# Nanobody design review: an IS630 family transposase

The target was an IS630 family transposase from Hymenobacter, possibly a single domain of it.

Target sequence: MEQVLDLYEQPYDADYPVVCLDESPKQLLDYEHFVTSTGQRCRDSAYVRRGVVELFVATEPLRGWRCLSVETDHKAATWVHFVARQLDTTYRAAKKVRWVMDNLSTHKLSFFYAHFPPAVAQAYVQRMEIVYTPAHGSWLNMAEIEFSVLSRQVLDQPFTTTEQVRRVVAQWQDRQNARPKPRNWQFKTADARIKLVKLYPTI

Starting nanobody, numbered sequentially along the chain: QWQLVESGGGLVQAGGSLRLSCTASGFDLSSFHMGWYRQTAGNEREWVAFITVYGRTFYADSVKGRFTISRDNAKNTVYLQMNSLKPEDTAVYYCAAKDRNYGKTSWGQGTPVTVSS

Predicted complex (target, then binder):
């Protein structure tokens, strides 16, 4: 917990960005249709599930920046290649990226060695470190705020295809990045600990 | 079927140049990380160069500054430009496609390169 709060209190530094990563599923839906005896096309009141997409986000709260990707799964390979993409594009010039994410089994730097030649994997891993959120501290990951806003503004409606979701997510991302709003961490480290004990008692 | 076919190998004098090509059929290279490897008789394959789907390039120390990997997604082809060739570069060169989602590596048949002194 303290490590995450300490990262958020540091000043913005483009050479050492603090980047929050998270994944969130979105269910694809469609409605069944039928034709009446008069030929009219009607929508069934029930929906039909058309699969699940996985939303990946990388966000810099201190910069007010985000990058989203709509993927078909959340396997270790997908996570590795999402992170590598960020390092090859947005963070190509950064000296070291400091990641904030949960401690999922897929969130291990060692998986880079399974998906790249050893020297290439080492080049990525040397430019990164991960600071994991605690087991009851998912709210410490500011990527959760990004997903909440995205859901409320855009995704709180049915979508049938992955491409529909990709289109609306890309448009939302472009709008937000055109007017970046850096987030100040709202709690001092001491105040956050007091509030956390009250809200999320130790199990 | 998915296939990778290398071409452009041959005999060249030390200090010379060759351009290897690797063309894919049955799948779209734009979704793959691509690499070049080489192998001499009795040895394991040695990694030479790598290019990501995002265009970032990596090289083994033994070839850095002399070899250049590039890709042309419109031609479904990856290249290895080999300059200032040395006798030590003599090997069979293999193209490899790494699926970014599934971890599977597909290999070409290899193209021999001989660098004479």
């Amino acid at each position: 917990m303290e490590q995450v709060l300490d990262l958020y209190e540091q000043p913005y530094d483009a050479d050492y960005p603090v980047v929050c990563l998270d994944e969130s599923p979105k269910q694809l839906l469609d409605y069944e249709h039928f034709v009446t005896s008069t030929g009219q096309r009607c929508r069934d009141s029930a929906y039909v599930r058309r699969g699940v997409v996985e939303l990946f986000v990388a966000t810099e709260p201190l910069r007010g920046w985000r990058c989203l990707s709509v993927e078909t799964d959340h396997k270790a390979a997908t996570w590795v290649h999402f992170v590598a993409r960020q390092l090859d594009t947005t963070y190509r010039a950064a000296k070291k990226v400091r990641w904030v994410m949960d401690n999922l089994s897929t969130h291990k730097l060692s998986f880079f060695y399974a998906h790249f030649p050893p020297a290439v994997a080492q080049a990525y891993v040397q430019r990164m470190e991960i600071v994991y959120t605690p087991a009851h501290g998912s709210w410490l990951n500011m990527a959760e705020i990004e997903f909440s806003v995205l859901s409320r503004q855009v995704l709180d409606q049915p979508f049938t295809t992955t491409e529909q979701v990709r289109r609306v997510v890309a448009q939302w991302q472009d709008r937000q990045n055109a007017r970046p709003k850096p987030r100040n961490w709202q709690f001092k480290t001491a105040d956050a600990r007091i509030k956390l004990v009250k809200l999320y008692p130790t199990i | 079927q998915w296939q990778l076919v290398e071409s452009g190998g041959g005999l060249v004098q030390a200090g010379g140049s060759l351009r290897l090509s690797c063309t894919a059929s049955g799948f779209d290279l734009s979704s793959f990380h691509m690499g070049w490897y080489r192998q001499t008789a009795g040895n394991e394959r040695e990694w030479v160069a790598f290019i990501t789907v995002y265009g970032r390039t990596f090289y083994a120390d033994s070839v850095k500054g002399r070899f250049t990997i590039s890709r042309d997604n419109a031609k479904n082809t990856v290249y290895l430009q080999m300059n200032s060739l040395k006798p030590e570069d003599t090997a069979v060169y293999y193209c490899a496609a790494k699926d970014r989602n599934y971890g599977k590596t597909s290999w070409g048949q290899g193209t021999p390169v001989t660098v004479s002194s």

Every structure and binding outcome here was computed, not measured.

## Round 1: Lys98Ile

The starting nanobody served as the first reference. Lys98Ile replaced a CDR3 lysine that hydrogen-bonded to the backbone of target Ala114 and rested against His115.

The variant ranked about level with the reference and was not kept. Ile98 lost the hydrogen bond and only grazed target His115, suggesting that the lysine's contacts had contributed little.

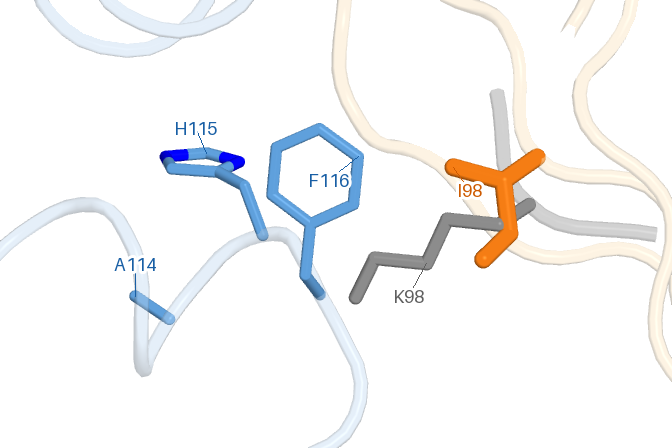
Lys98Ile beside target Ala114, His115 and Phe116, with the old side chain gray, the new one orange and target residues blue. Only one of the repeated predictions is pictured each time, with dashes for its possible hydrogen bonds; the description keeps to bonds found in a majority of the models.

## Round 2: His33Asp, Phe58Tyr, Arg100Tyr

In CDR1, His33 hydrogen-bonded to target His81 and lay against Phe116. In CDR2, Phe58 covered target Val120, Ala123 and Tyr124, while Arg100 in CDR3 held target His81 through packing and a backbone hydrogen bond.

Together, the swaps were predicted to diminish binding and were dropped. The binder shifted: Asp33 only brushed target Phe116, Tyr58 lost target Tyr124, and Tyr100 skimmed target His81 and Arg85. Losing both hydrogen bonds to His81 may have mattered, as may placing a carboxylate beside a nonpolar ring.

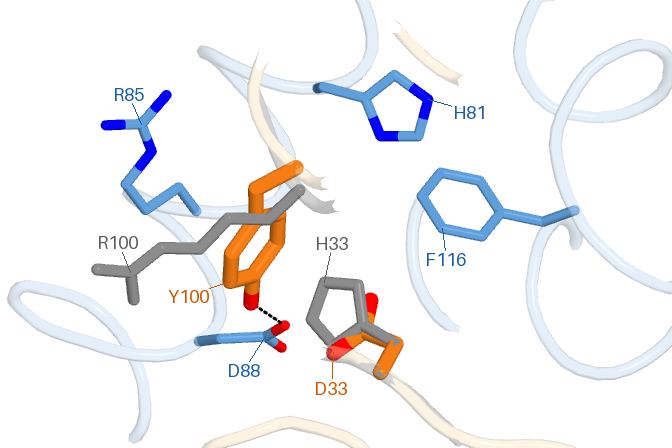
Arg100Tyr and His33Asp near target His81, Arg85, Asp88 and Phe116, with the old binder overlaid on the new pose.

## Round 3: Val53Ile, Lys98Arg, Asn101Arg

Val53 in CDR2 had no lasting target contact. In CDR3, Lys98 engaged target Ala114 and His115, and Asn101 lightly touched target Ala77 and Thr78.

This design was predicted to bind better and became the reference. Arg98 hydrogen-bonded to the backbones of both target Ala114 and His115. Ile53 still had no steady partner, and Arg101 just reached target Thr72 and Ala77. Arginine's multiple donors suit backbone carbonyls, which offered a plausible explanation, although none of the swaps was tested alone.

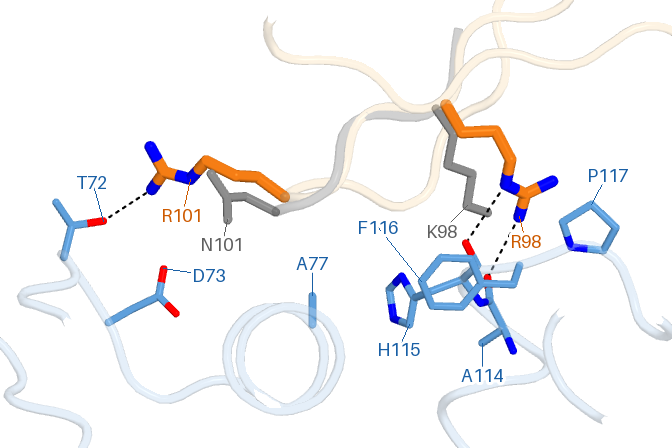
Lys98Arg and Asn101Arg with target Thr72, Ala77, Ala114 and His115.

## Round 4: Phe58Leu, Arg98Met, Gly103Ser

Binder Phe58 spanned target Val120, Ala123 and Tyr124, and Arg98 bonded to the target backbone at Ala114 and His115. Gly103 in CDR3 made glancing contact with that histidine.

The combination ranked lower and was set aside. Leu58 reached only target Val120, and Met98 merely grazed target His115 and Phe116. Ser103 gained a hydrogen bond to target His115, apparently too little to offset the lost packing and backbone bonds.

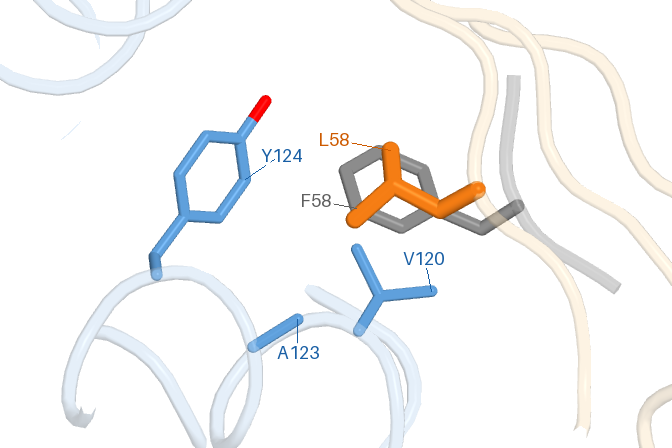
Phe58Leu beside target Val120, Ala123 and Tyr124.

## Round 5: His33Leu, Arg100Asp, Arg101Tyr

In the reference, His33 hydrogen-bonded to target His81 and pressed against it and Phe116. Binder Arg100 also held His81 and formed a salt bridge with target Glu71, while Arg101 brushed target Thr72 and Ala77.

By the model, this variant was far less likely to bind, and it was discarded. It could not be placed reliably, so no contacts explained the result. Removing two positive charges and introducing an acid near target Glu71 could have been unfavorable, but no single swap could be blamed.

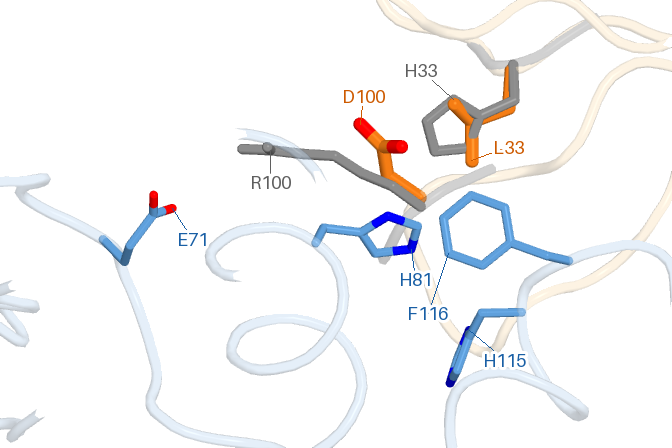
Arg100Asp and His33Leu overlaid on the reference pose, with target Glu71, His81, His115 and Phe116.

## Round 6: Arg100Tyr

This swap replaced only the CDR3 arginine that paired with target Glu71 and contacted His81.

Predicted binding was essentially unchanged, and the round 3 reference stayed. Tyr100 still leaned on target His81, but the salt bridge and backbone hydrogen bond disappeared, as did binder His33's packing against His81. Those interactions seemed dispensable, at least with an aromatic ring at position 100.

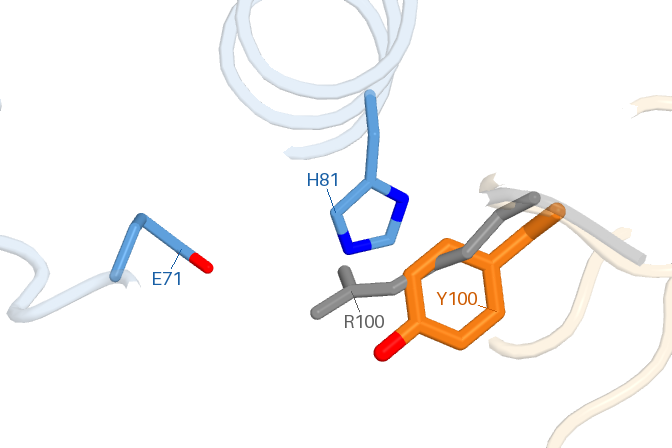
Arg100Tyr with target Glu71 and His81.

## Round 7: Phe50Leu, Tyr54Met, Phe58Arg

Three CDR2 aromatics were exchanged. Phe50 had rested on target Phe116, Pro117 and Val120, Tyr54 on target Arg85 and Asp88, and Phe58 on target Val120, Ala123 and Tyr124.

The variant ranked far lower and was not carried forward. No dependable binding orientation emerged. Removing three broad rings while bringing a charge to the nonpolar surface around target Val120 probably cost too much packing.

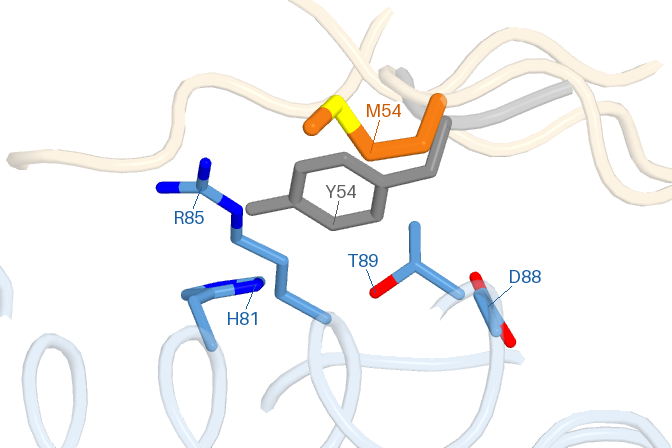
Tyr54Met overlaid on the reference pose, near target His81, Arg85, Asp88 and Thr89.

## Round 8: Arg56Ser

Arg56 in CDR2 lay against target Asp88 and formed a salt bridge with it, while also sitting close to target Arg92 and Arg127.

The swap was predicted to boost binding, making this the new reference. Ser56 stayed against target Asp88 and hydrogen-bonded to it, and binder Arg98 gained contact with target Phe116. The likely benefit was that a small neutral hydroxyl could engage the acid without repelling the arginines around it.

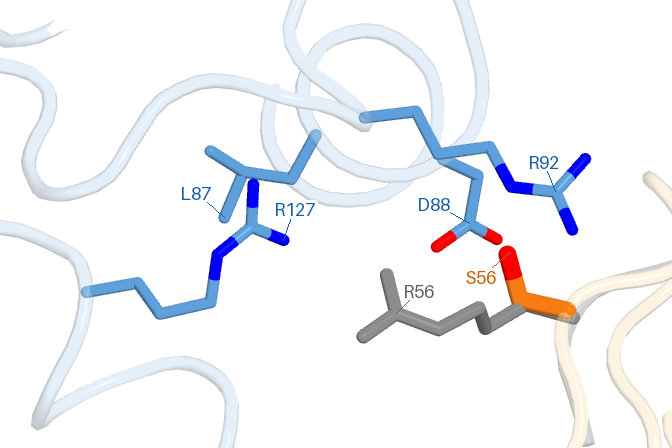
Arg56Ser among target Leu87, Asp88, Arg92 and Arg127.

## Round 9: His33Leu, Phe58Val, Tyr102Thr

Binder His33 bridged target His81 and Phe116, and Phe58 covered target Val120, Ala123 and Tyr124. Tyr102 in CDR3 only skimmed target His115.

The design ranked higher, and all three swaps entered the reference. Leu33 gave up target His81 and nestled against Phe116, Pro117 and Val120. Val58 met target Ala119 and Val120, while Thr102 had no persistent contact. Elsewhere, Tyr54 gained target Thr89 and Arg98 gained target Pro117, whereas framework Trp47 lost target Pro117 and Val120, and Phe50 lost target Phe116.

Leucine appeared to take over part of the hydrophobic patch, perhaps helped by the smaller residue at 58. His33Leu had also been part of round 5, so the accompanying swaps evidently mattered.

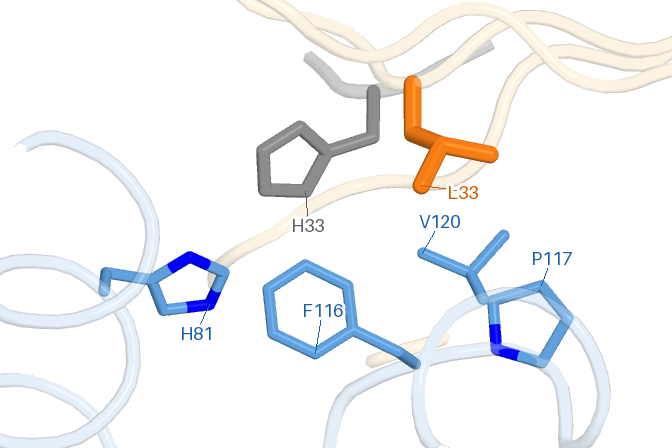
His33Leu with target His81, Phe116, Pro117 and Val120.

## Round 10: Phe50Met, Thr52Met, Arg100Thr

Binder Phe50 now sat on target Pro117 and Val120. Its CDR2 neighbor Thr52 hydrogen-bonded to target Asp88, and Arg100 lay against target His81.

Predicted binding was far worse, so the reference stood. In a shifted pose, Met50 kept the ring's partners, but Met52 left target Asp88 for Val120 and Tyr124, and Thr100 made only faint contacts. Binder Leu33 lost target Pro117 and Val120. The long methionine at 52 may have both removed a polar anchor and displaced the leucine.

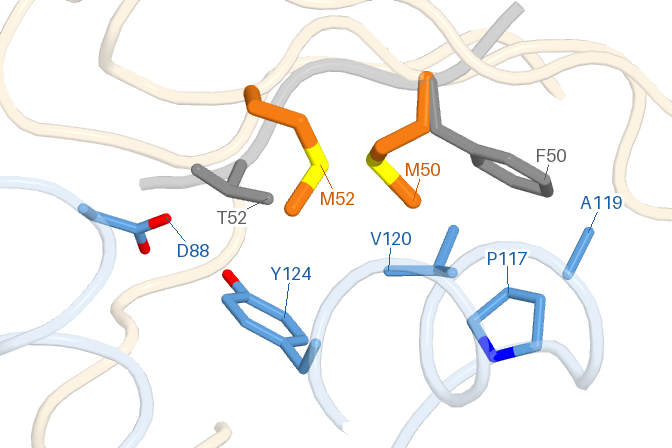
Phe50Met and Thr52Met near target Asp88, Pro117, Val120 and Tyr124.

## Round 11: Leu33Phe

This swap put an aromatic ring where the CDR1 leucine contacted target Phe116, Pro117 and Val120.

On its own, it made the nanobody far less likely to bind, by the model, and was rejected. The variant had no well-defined placement. Hydrophobicity alone seemed insufficient here, probably because the larger, rigid ring did not fit the leucine's space.

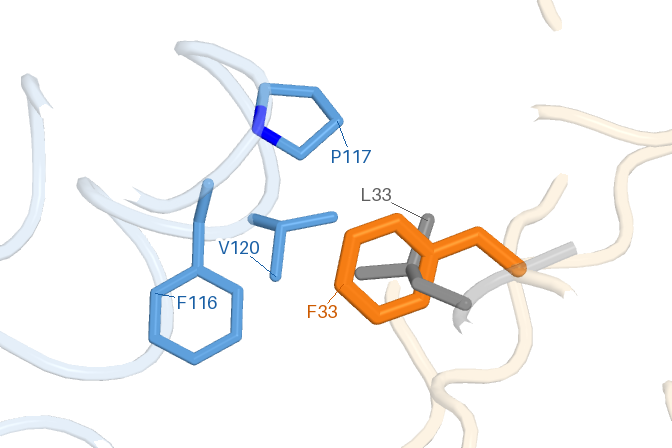
Leu33Phe beside target Phe116, Pro117 and Val120.

## Round 12: Ser56Lys, Arg98Gln, Arg100Tyr

Binder Ser56 hydrogen-bonded to target Asp88, while Arg98 and Arg100 rested on target Pro117 and His81, respectively.

The trio ranked far below the reference and was dropped. The binder moved, with Gln98 hydrogen-bonding to target His81 and Tyr100 lying across target Ala84, Arg85 and Asp88, bonding to the last. Meanwhile, Lys56 sat near target Arg127, Thr52 lost its bond to target Asp88, and Leu33 left target Pro117 and Val120. Renewed charge repulsion and lost anchors plausibly outweighed the new contacts.

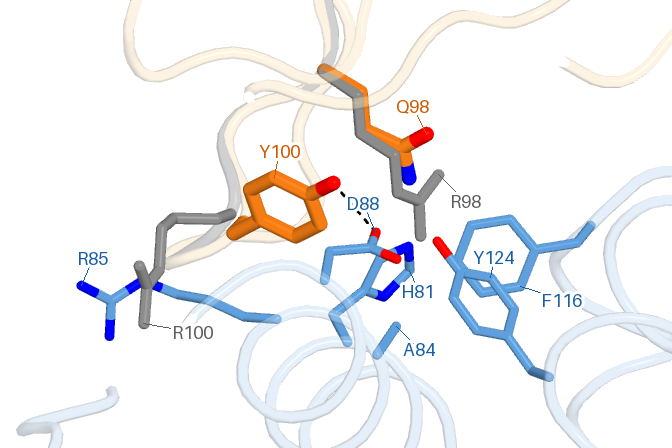
Arg100Tyr and Arg98Gln near target His81, Ala84, Arg85 and Asp88, with the old binder overlaid on the new pose.

## Round 13: Leu33Met, Phe50His, Tyr54Asp

Binder Leu33 and Phe50 shared the patch around target Pro117 and Val120, and Tyr54 lay along target Arg85, Asp88 and Thr89.

These swaps were predicted to diminish binding sharply, and none was kept. With no trustworthy pose, the cause remained uncertain. His50 would bring polarity to a nonpolar surface, and Asp54 would replace a broad ring with a negative charge near target Asp88.

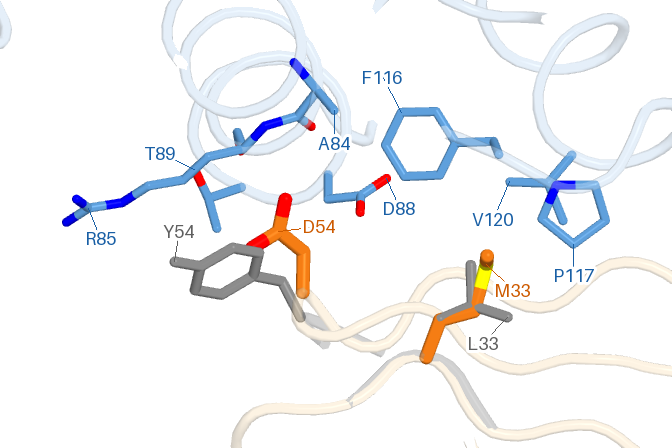
Tyr54Asp and Leu33Met overlaid on the reference pose, with target Arg85, Asp88, Thr89, Phe116, Pro117 and Val120.

## Round 14: Leu33Phe, Ser56Phe, Arg98Phe

Phenylalanine went into each CDR. Leu33 had touched target Phe116, Pro117 and Val120, Ser56 had bonded to target Asp88, and Arg98 had leaned on target Pro117.

The reference was retained, as the variant was predicted to bind far worse. The model could not settle on a placement. Leu33Phe alone had done the same in round 11, so little could be inferred about the other two swaps.

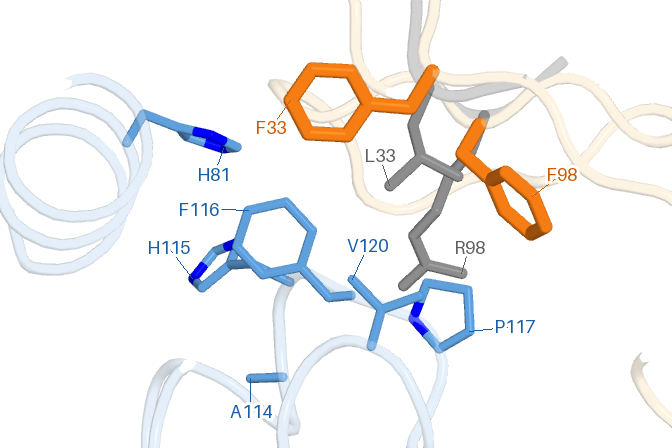
Leu33Phe and Arg98Phe with target His81, His115, Phe116, Pro117 and Val120.

## Round 15: Thr52Pro, Val58Phe, Arg98Phe

Binder Thr52 supplied a hydrogen bond to target Asp88, Val58 contacted target Ala119 and Val120, and Arg98 met target Pro117.

This design ranked far lower and was set aside. Pro52 touched target Asp88 without bonding to it, and Phe98 found no stable partner. Phe58 regained target Ala123 and Tyr124, but the binder shifted and Leu33 lost its packing on the hydrophobic patch. A large residue at 58 may have competed with the leucine's fit, though the other swaps could equally have been responsible.

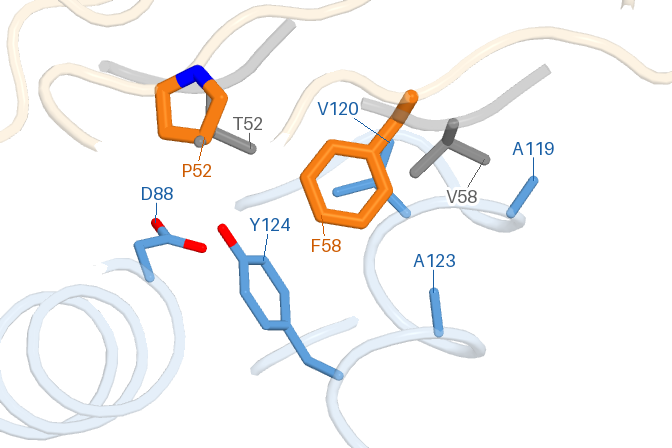
Val58Phe and Thr52Pro with target Asp88, Ala119, Val120, Ala123 and Tyr124.

## Round 16: Leu33His

This swap restored the starting histidine in place of the leucine lying against target Phe116, Pro117 and Val120.

Binding became far less likely, by the model, and Leu33 stayed. No reliable complex was obtained. Histidine had been accommodated in earlier designs carrying Phe58 and Tyr102, which suggested that the rearranged interface had come to depend on leucine.

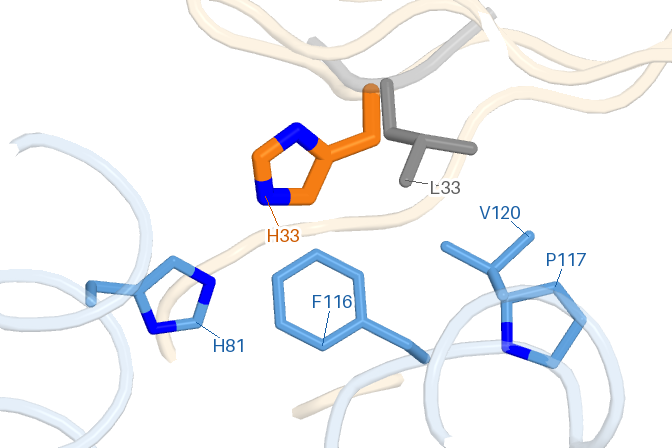
Leu33His near target His81, Phe116, Pro117 and Val120.

## The final design and what the target wants

The best design came from round 9 and ranked far higher than the start, with a confidently predicted interface. It carried His33Leu, Val53Ile, Arg56Ser, Phe58Val, Lys98Arg, Asn101Arg and Tyr102Thr.

Final sequence: QWQLVESGGGLVQAGGSLRLSCTASGFDLSSFLMGWYRQTAGNEREWVAFITIYGSTVYADSVKGRFTISRDNAKNTVYLQMNSLKPEDTAVYYCAARDRRTGKTSWGQGTPVTVSS

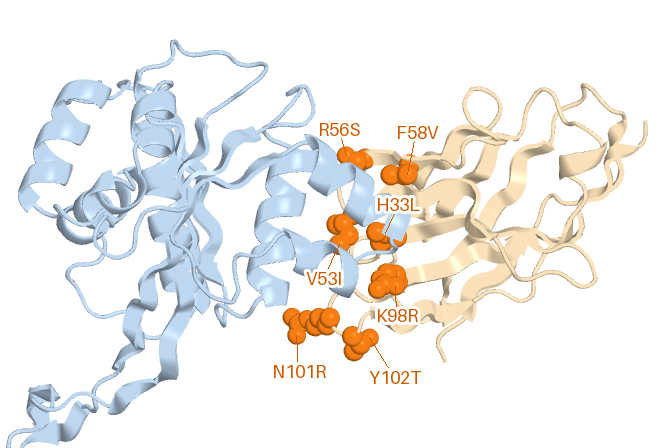
The whole final complex, with the target pale blue, the binder pale orange and side chains that differ from the start as orange spheres.

The predictions favored close nonpolar packing over target Phe116, Pro117, Ala119 and Val120, supplied by binder Leu33, Trp47, Phe50 and Val58. Position 33 gave the clearest evidence: in this arrangement, neither phenylalanine nor histidine could replace leucine.

Around target Asp88, they favored small neutral hydrogen-bond donors, Thr52 and Ser56, with the ring of Tyr54 along target Arg85, Asp88 and Thr89. In CDR3, the preferred design placed Arg98 against target Pro117 and Arg100 against target His81, although tyrosine at 100 was tolerated in an earlier reference.

The predictions argued against positive charge at binder position 56, near target Arg92 and Arg127, even when it offered a salt bridge. They also disfavored designs that lost the rings at 50 and 54 or the hydroxyl at 52, but those swaps always came with others, so their individual costs remained uncertain.